The target is the flagellar secretion chaperone FliS from Actinomycetota.

Target sequence: MSSYAAPRAARDAYRDNAVLTASPAGLVVMLYDGIGRFLRQAAAAMEDGDRATASARMQRAEAIISELQVTLDHERGGEISGRLAEIYGFWRRHLDAARVEQDPTKLRHVISQAAELRGAFAAISG

Starting minibinder sequence: PSRAEVEDLLRRAKAFEDLVQKFLDIAASLVPGSPSYEEKMKKLEEIQKELLKQAPKLFEEFDDFIKNGSDADLDDLLISAAKFLRAFSLFMH

Folding the sequences together gives this model.
Amino acid sequence: MSSYAAPRAARDAYRDNAVLTASPAGLVVMLYDGIGRFLRQAAAAMEDGDRATASARMQRAEAIISELQVTLDHERGGEISGRLAEIYGFWRRHLDAARVEQDPTKLRHVISQAAELRGAFAAISG
Amino acid sequence: PSRAEVEDLLRRAKAFEDLVQKFLDIAASLVPGSPSYEEKMKKLEEIQKELLKQAPKLFEEFDDFIKNGSDADLDDLLISAAKFLRAFSLFMH
């Protein structure tokens, strides 16, 4: 059980407030959109032969993915968290391959998956 | 938002993250029956009240600034938002 049990009642009340719990899902939507934006910039840079810009843009997307992964690591588990962890792991591996191969189609694959997840979180926040 | 307003948000988000760490450190030091137990519990409740007061404003401002901000600010905003979300999730867990 959590070592923070004694003051938990206020956090539980916060969690039960539908307006306030929609805010985290809304921010996740924004973070998935950010990943898509950075990877589209990286893909364009690859097509222009600009490896330095492609790498810098991919690094920003990878930073967001890393923070989202750490967020999952503090979850108690469950089927949804496990599936998200697998997806984020796939994104990291796919981005690694895209960087080595300079393959923008792999970036677009991750962009497409982020857009799908974005839709699910937008439904929760709305 | 101006660059100055963006920097203010980034600073307040960082302060929120630091306050979450303080909350977690105090909570980890709790020993039922110790002489300091009640004092630490009171401090945890004060910190928790402040964090819960700040969180809605920070969520709202990140949403607004990311939607309406310049490309130049977007990198900082997105990274800060991700770190803020992580801290909030850890606090709520």
């Amino acid at each position: 059980m959590s070592s923070y049990a004694a003051p938990r009642a206020a956090r539980d009340a916060y969690r039960d407030n539908a307006v306030l719990t929609a805010s985290p899902a809304g921010l996740v939507v924004m973070l998935y959109d950010g990943i898509g934006r950075f990877l589209r910039q990286a893909a364009a840079a690859m097509e222009d032969g600009d490896r330095a810009t492609a790498s810098a843009r991919m690094q920003r997307a990878e930073a967001i993915i890393s923070e989202l992964q750490v967020t999952l690591d503090h979850e108690r588990g469950g089927e949804i968290s496990g599936r998200l962890a697998e997806i984020y792991g796939f994104w990291r591996r796919h981005l690694d391959a895209a960087r080595v191969e300079q393959d923008p189609t792999k970036l677009r694959h991750v962009i497409s998956q982020a857009a799908e997840l974005r839709g699910a979180f937008a439904a929760i926040s709305g | 938002p101006s660059r100055a307003e963006v920097e203010d948000l980034l600073r307040r988000a960082k302060a929120f993250e630091d306050l979450v760490q303080k909350f977690l450190d105090i909570a980890a030091s709790l020993v039922p029956g110790s002489p300091s137990y009640e004092e630490k519990m009171k401090k945890l409740e004060e910190i928790q009240k402040e964090l819960l007061k700040q969180a809605p404003k920070l969520f709202e401002e990140f949403d607004d600034f990311i939607k309406n901000g310049s490309d130049a600010d977007l990198d900082d905003l997105l990274i800060s938002a991700a770190k803020f979300l992580r801290a909030f999730s850890l606090f709520m867990h």

Nothing here comes from a binding experiment: every structure and every outcome is a computed prediction.

## Step 1: F59H

F59, in the binder's second helix, rests against target residues S23, P24 and L27. Changing it to histidine makes predicted affinity fall sharply, so the starting design remains the parent, the best design so far and the one on which the next change is made.

H59 only grazes the target's Y14, A22, P24 and L27. Proline and leucine offer greasy surfaces, which a smaller, more polar ring probably covers less well than phenylalanine does.

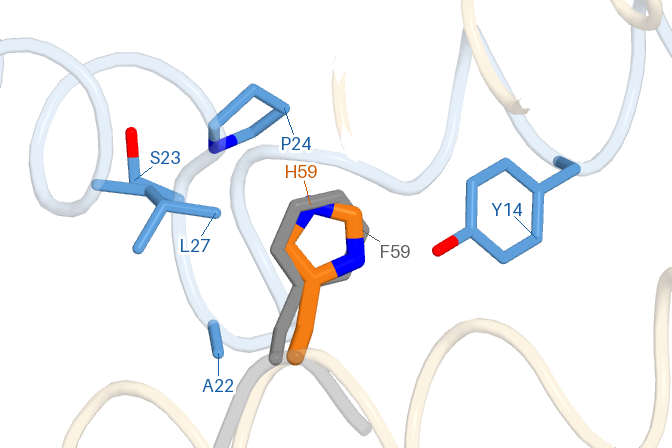
F59H near target residues S23, P24 and L27, with the old side chain gray, the new one orange and the target's residues blue. Dashes in these pictures mark polar contacts in a single prediction; the text follows the consensus of the predictions, so the two can differ.

## Step 2: A82R

A82, in the binder's third helix, lies against the target's L31 and E67. With arginine here, the design is far inferior by the score.

The variant has no reliable docked position, so its contacts cannot be read. Arginine might seem a natural partner for E67, but the alanine probably occupies a space too tight for such a long, charged side chain.

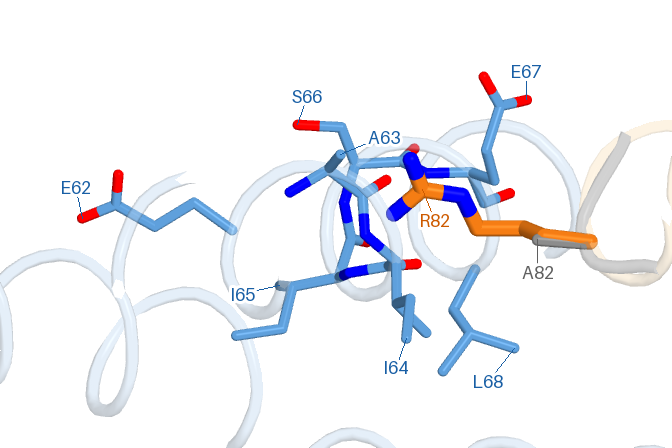
A82R laid onto the parent's pose, near target residues A63, I64 and E67.

## Step 3: L24F/Y37V/K67R

In the binder, L24 of the first helix brushes the target's Y4, while in the second helix Y37 makes no lasting contact and K67 leans on the target's M30. Predicted affinity falls with these changes, and none is kept.

R67 still meets M30, but F24 and V37 have no stable hold on the target. Binder residues F23, A27 and M41 lose their contacts near the target's N-terminus. Altered packing within the binder could be responsible, though no single change can be blamed.

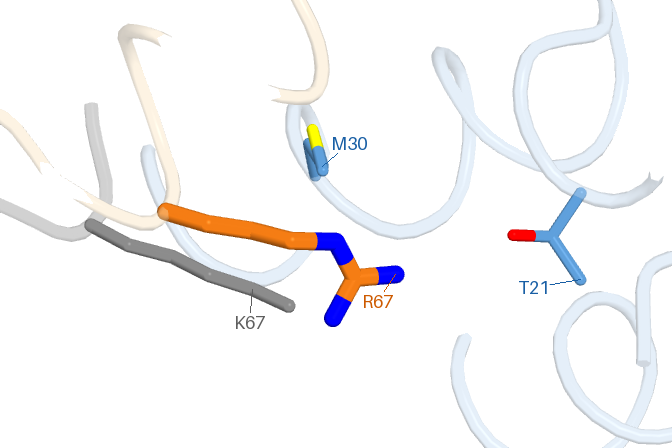
K67R with target residues T21 and M30.

## Step 4: D76K

D76 sits in the binder's third helix without consistently touching the target. The lysine variant is inferior to the parent by the score.

K76 finds no partner either, and the binder's F88 and H93 lose contact with the target's P24 and E75, respectively. The neighboring D75 pairs with the target's R60, so a negative charge may suit this region even without a direct contact.

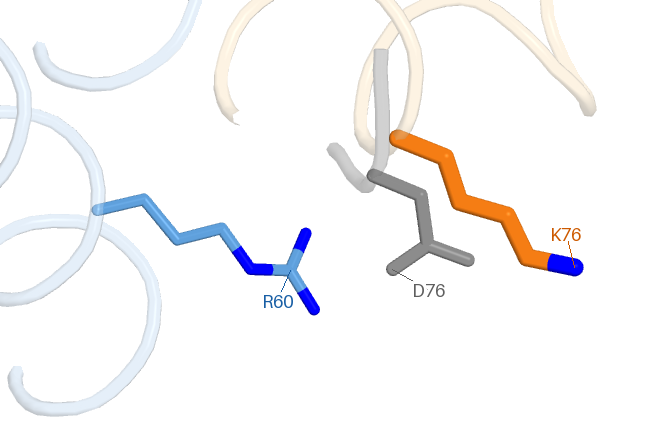
D76K with target residue R60.

## Step 5: A27R

A27, in the binder's first helix, touches the target's Y4. When it becomes arginine, predicted affinity rises, and this variant is the new parent.

R27 has no persistent contact with the target. The binder also loses F23's contact with target R11, M41's with target A6, and Q48's hydrogen bond to R11. The contacts do not explain the gain.

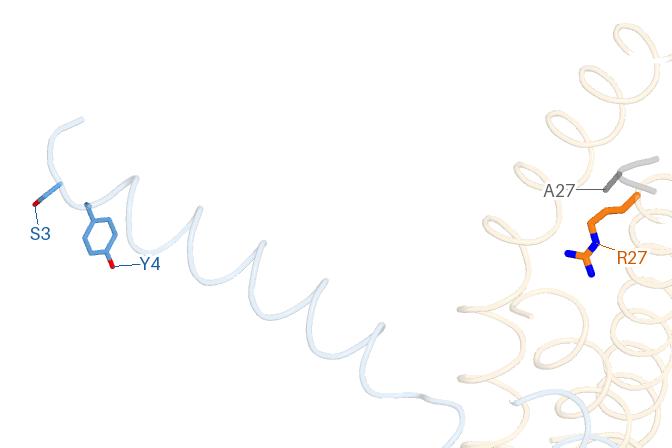
A27R near target residues S3 and Y4.

## Step 6: F62M/D75Q/R86L

The binder's F62, in the second helix, skims target residues L27 and M30. In the third helix, D75 forms salt bridges with the target's R37 and R57 and touches F38, while R86 bridges to the target's E67 and lies against V70. Together the changes bring a large fall in predicted affinity.

The model cannot place this variant with confidence. Neutral glutamine and leucine cannot make salt bridges, which is a plausible cause, but their effects cannot be separated from each other or from that of F62M.

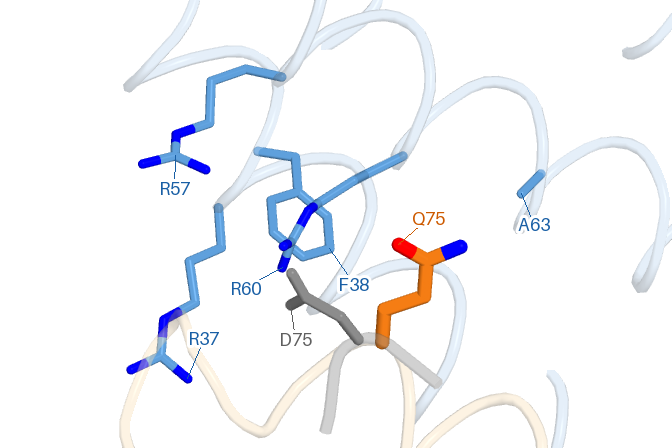
D75Q with target residues R37, F38, R57 and R60.

## Step 7: F88L

F88, near the end of the binder's third helix, presses against the target's P24. Leucine in its place is far inferior by the score.

L88 fails to keep hold of the target, and more distant contacts go too, including the salt bridge from binder D75 to target R37. Both side chains are hydrophobic, so the reach and flat face of the ring are probably what matter.

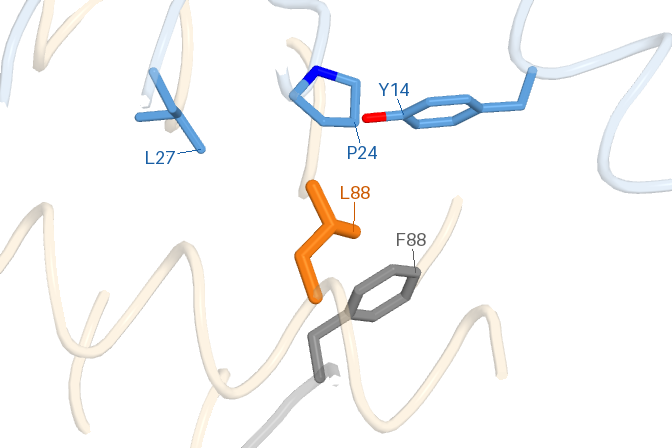
F88L near target residues Y14, P24 and L27.

## Step 8: E60T

E60, in the binder's second helix, makes only glancing contact with the target's A22. Threonine leaves predicted affinity essentially unchanged, and the parent stays.

T60 lightly touches the target's T21 and A22, while binder F88 slips off target P24. Position 60 appears to lie at the rim of the interface, where its charge matters little.

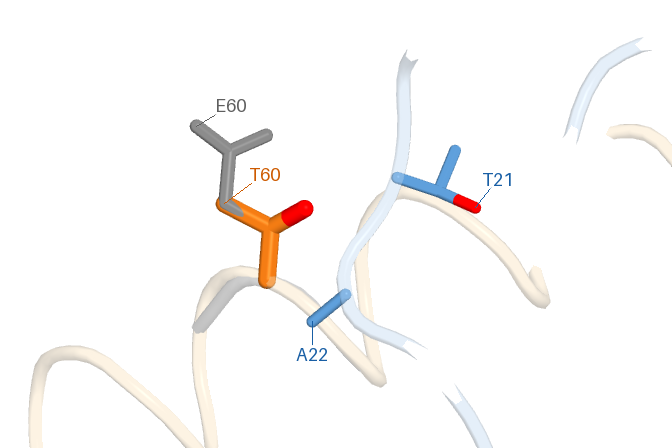
E60T near target residues T21 and A22, with the old binder laid onto the new pose.

## Step 9: D76V

The binder's D76, which has no regular partner on the target, now becomes valine. Predicted affinity falls.

V76 also stays clear of the target, and the adjacent D75 loses its salt bridge to target R57. Lysine and valine both remove a negative charge near the target's arginines, which may be their shared drawback. Valine's poor fit to helices could add to the cost.

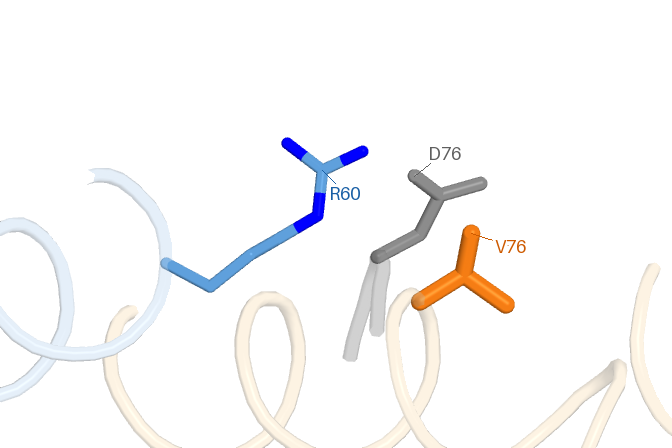
D76V with target residue R60.

## Step 10: A82N

In the current parent, the binder's A82 nestles against target residues L31, I64 and E67. Asparagine here lowers predicted affinity steeply.

As with arginine, no trustworthy binding arrangement emerges. Even a modest polar side chain seems hard to accommodate beside leucine and isoleucine, where its amide would probably shed water without gaining enough hydrogen bonds in return.

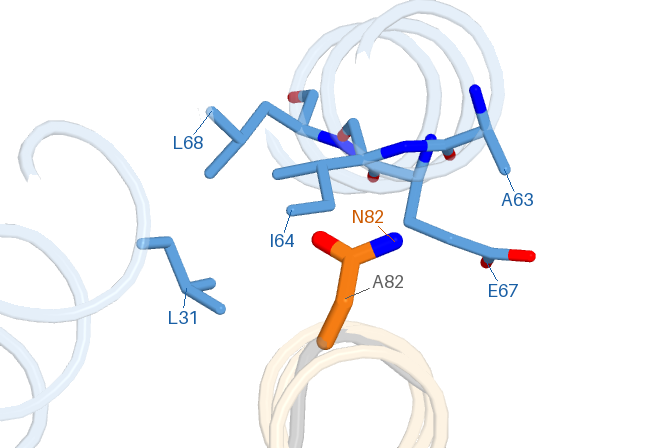
A82N laid onto the parent's pose, near target residues L31, I64 and E67.

## Step 11: F59N

The parent's F59 covers the target's A22, S23, P24 and L27. By the score, the asparagine variant is greatly inferior.

N59 keeps only L27 from that patch. The binder's third helix is disturbed too, with D75, I79 and A81 losing contacts to the target's R37, R60 and L27, respectively. A short polar group probably cannot replace the ring's broad nonpolar surface.

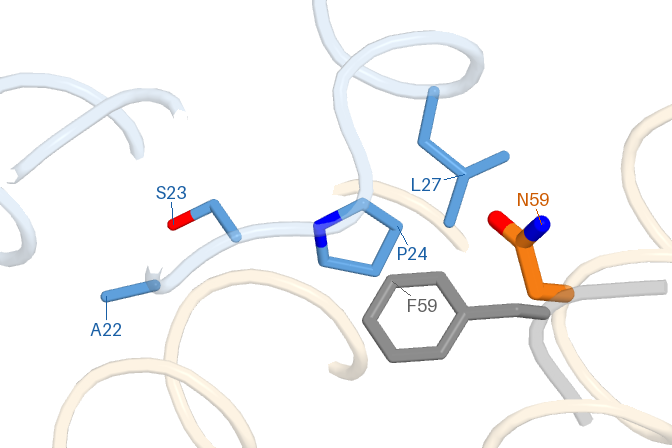
F59N with target residues A22, S23, P24 and L27.

## Step 12: F59Y

This change adds a hydroxyl to the binder ring that spans target residues A22, S23, P24 and L27. The result is a large drop in predicted affinity.

Y59 retains A22 and L27 but loses S23 and P24, and binder D75 again parts from target R37. Being aromatic is evidently not enough. The hydroxyl may lack room or a hydrogen-bond partner, pushing the ring out of position.

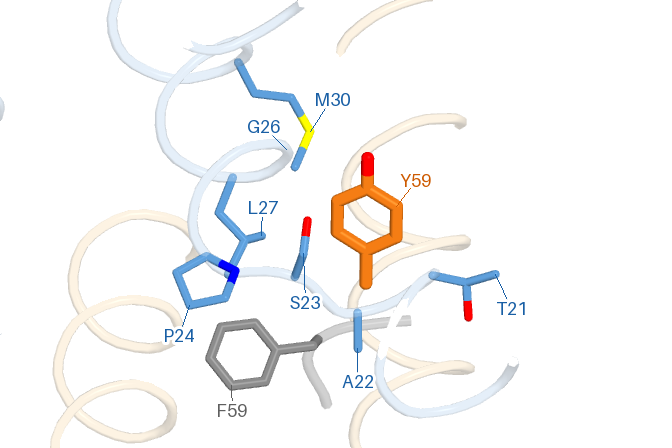
F59Y among target residues A22, S23, P24 and L27.

## Step 13: L78F/A81M/R86K

These changes all lie in the binder's third helix, where L78 sits on the target's G34 and F38, A81 touches L27, and R86 contacts V70 and pairs with E67. The combination is far inferior by the score.

F78 adds the target's R37 to its contacts, M81 adds M30 and L31, and K86 preserves the salt bridge. More contact is therefore no guarantee of a better design. The bulkier residues may crowd a closely fitted helix, but their individual effects are unknown.

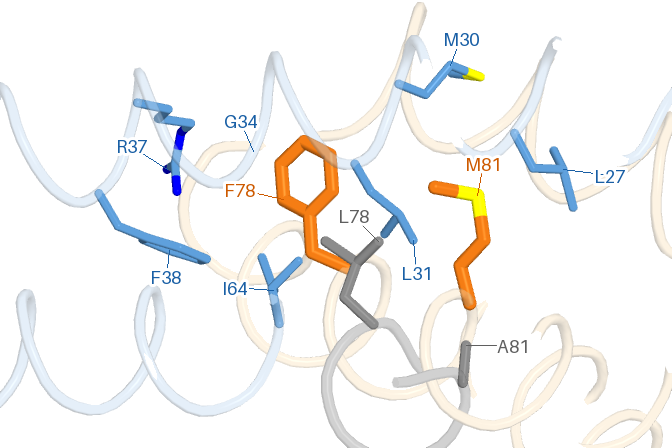
L78F and A81M with target residues L27, M30, L31, G34, R37 and F38.

## Step 14: F59A

Alanine removes the binder ring that lies across the target's A22, S23, P24 and L27. Predicted affinity falls a long way.

The variant cannot be docked convincingly. Alanine is nonpolar and favors helices, so the missing bulk is the likely cause. Together with histidine, asparagine and tyrosine, it suggests that this site needs both the size and the wholly nonpolar ring of phenylalanine.

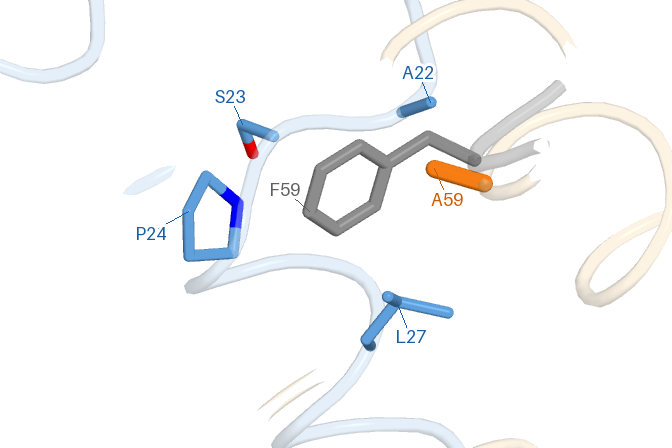
F59A with target residues A22, S23, P24 and L27.

## Step 15: I66Y/L78Y/A82Y

The binder's I66, in the second helix, touches the target's M30. Its L78 meets target G34 and F38, and its A82 meets target L31, I64 and E67. With tyrosine at all these positions, the design is much inferior by the score.

Y66 hydrogen-bonds to the target's D33 and R118, Y78 spreads onto M30, D33 and R37, and Y82 trades E67 for A63. Meanwhile binder D75 loses its salt bridge to target R57. Overcrowding would fit the earlier results at positions 78 and 82, although no one tyrosine can be singled out.

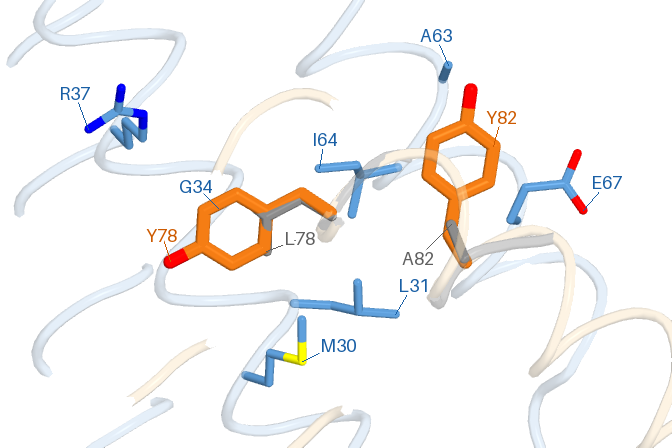
L78Y and A82Y near target residues L31, G34, R37 and I64, with the old binder laid onto the new pose.

## Step 16: Q48N/D63I/A81G

In the parent's second helix, Q48 has no dependable contact and D63 lies against the target's M30. In its third helix, A81 touches the target's L27. Predicted affinity rises, and all these changes are carried forward.

N48 rests on the target's P7 and hydrogen-bonds to its backbone and to R11. I63 covers target S23, G26, L27 and M30, replacing a charge with a hydrophobic group on a largely nonpolar surface. G81 only just reaches target L27 and L31, and binder L85 and F88 leave target P24. The new hydrogen bonds and nonpolar packing could each help, but the credit belongs to the combination.

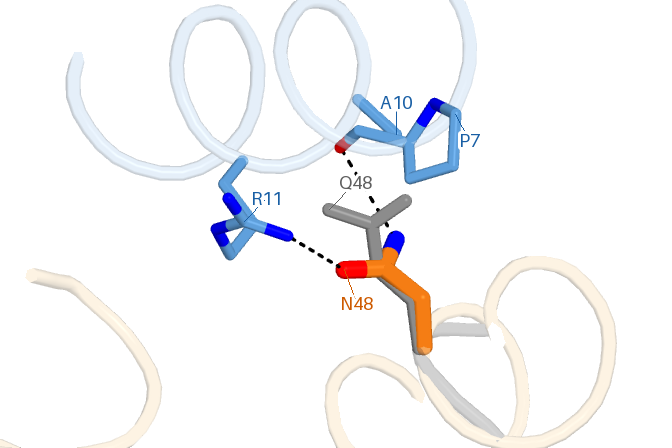
Q48N near target residues P7, A10 and R11, with the old binder laid onto the new pose.

## What the predictions favor

The best design carries A27R/Q48N/D63I/A81G. It is far superior to the start by the score, and its interface is modelled with confidence.

Final sequence: PSRAEVEDLLRRAKAFEDLVQKFLDIRASLVPGSPSYEEKMKKLEEINKELLKQAPKLFEEFIDFIKNGSDADLDDLLISGAKFLRAFSLFMH

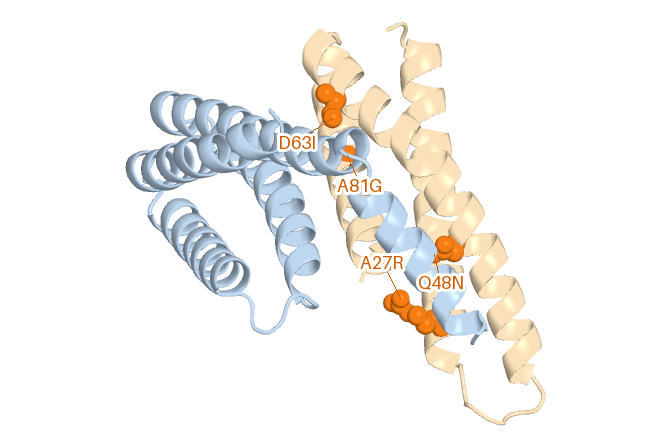
The final complex, with the target pale blue, the binder pale orange and the side chains that differ from the start shown as orange spheres.

The predictions favor a closely fitted, nonpolar center on the binder's second and third helices. The clearest preferences are phenylalanine at 59, against the target's S23, P24 and L27, and alanine at 82, against its L31, I64 and E67. Phenylalanine is also preferred to leucine at 88, which ends up on the target's Y14. Binder I63 and L78 extend this surface, and L78 and G81 cover sites where added bulk fared poorly, though only in combined changes.

Around that center, the favored design matches the target's polar groups. Binder D75 pairs with the target's R37, R57 and R60, binder R86 pairs with E67, and binder N48 hydrogen-bonds to P7 and R11. None of these was changed alone, whereas single changes do support aspartate at 76. Arginine at 27 is favored for unclear reasons, despite lying near the like charge of target R11.

The changes to avoid, according to the predictions, are smaller or more polar residues at 59, larger or polar residues at 82, loss of the ring at 88, and loss of the complementary charges at 75, 76 and 86.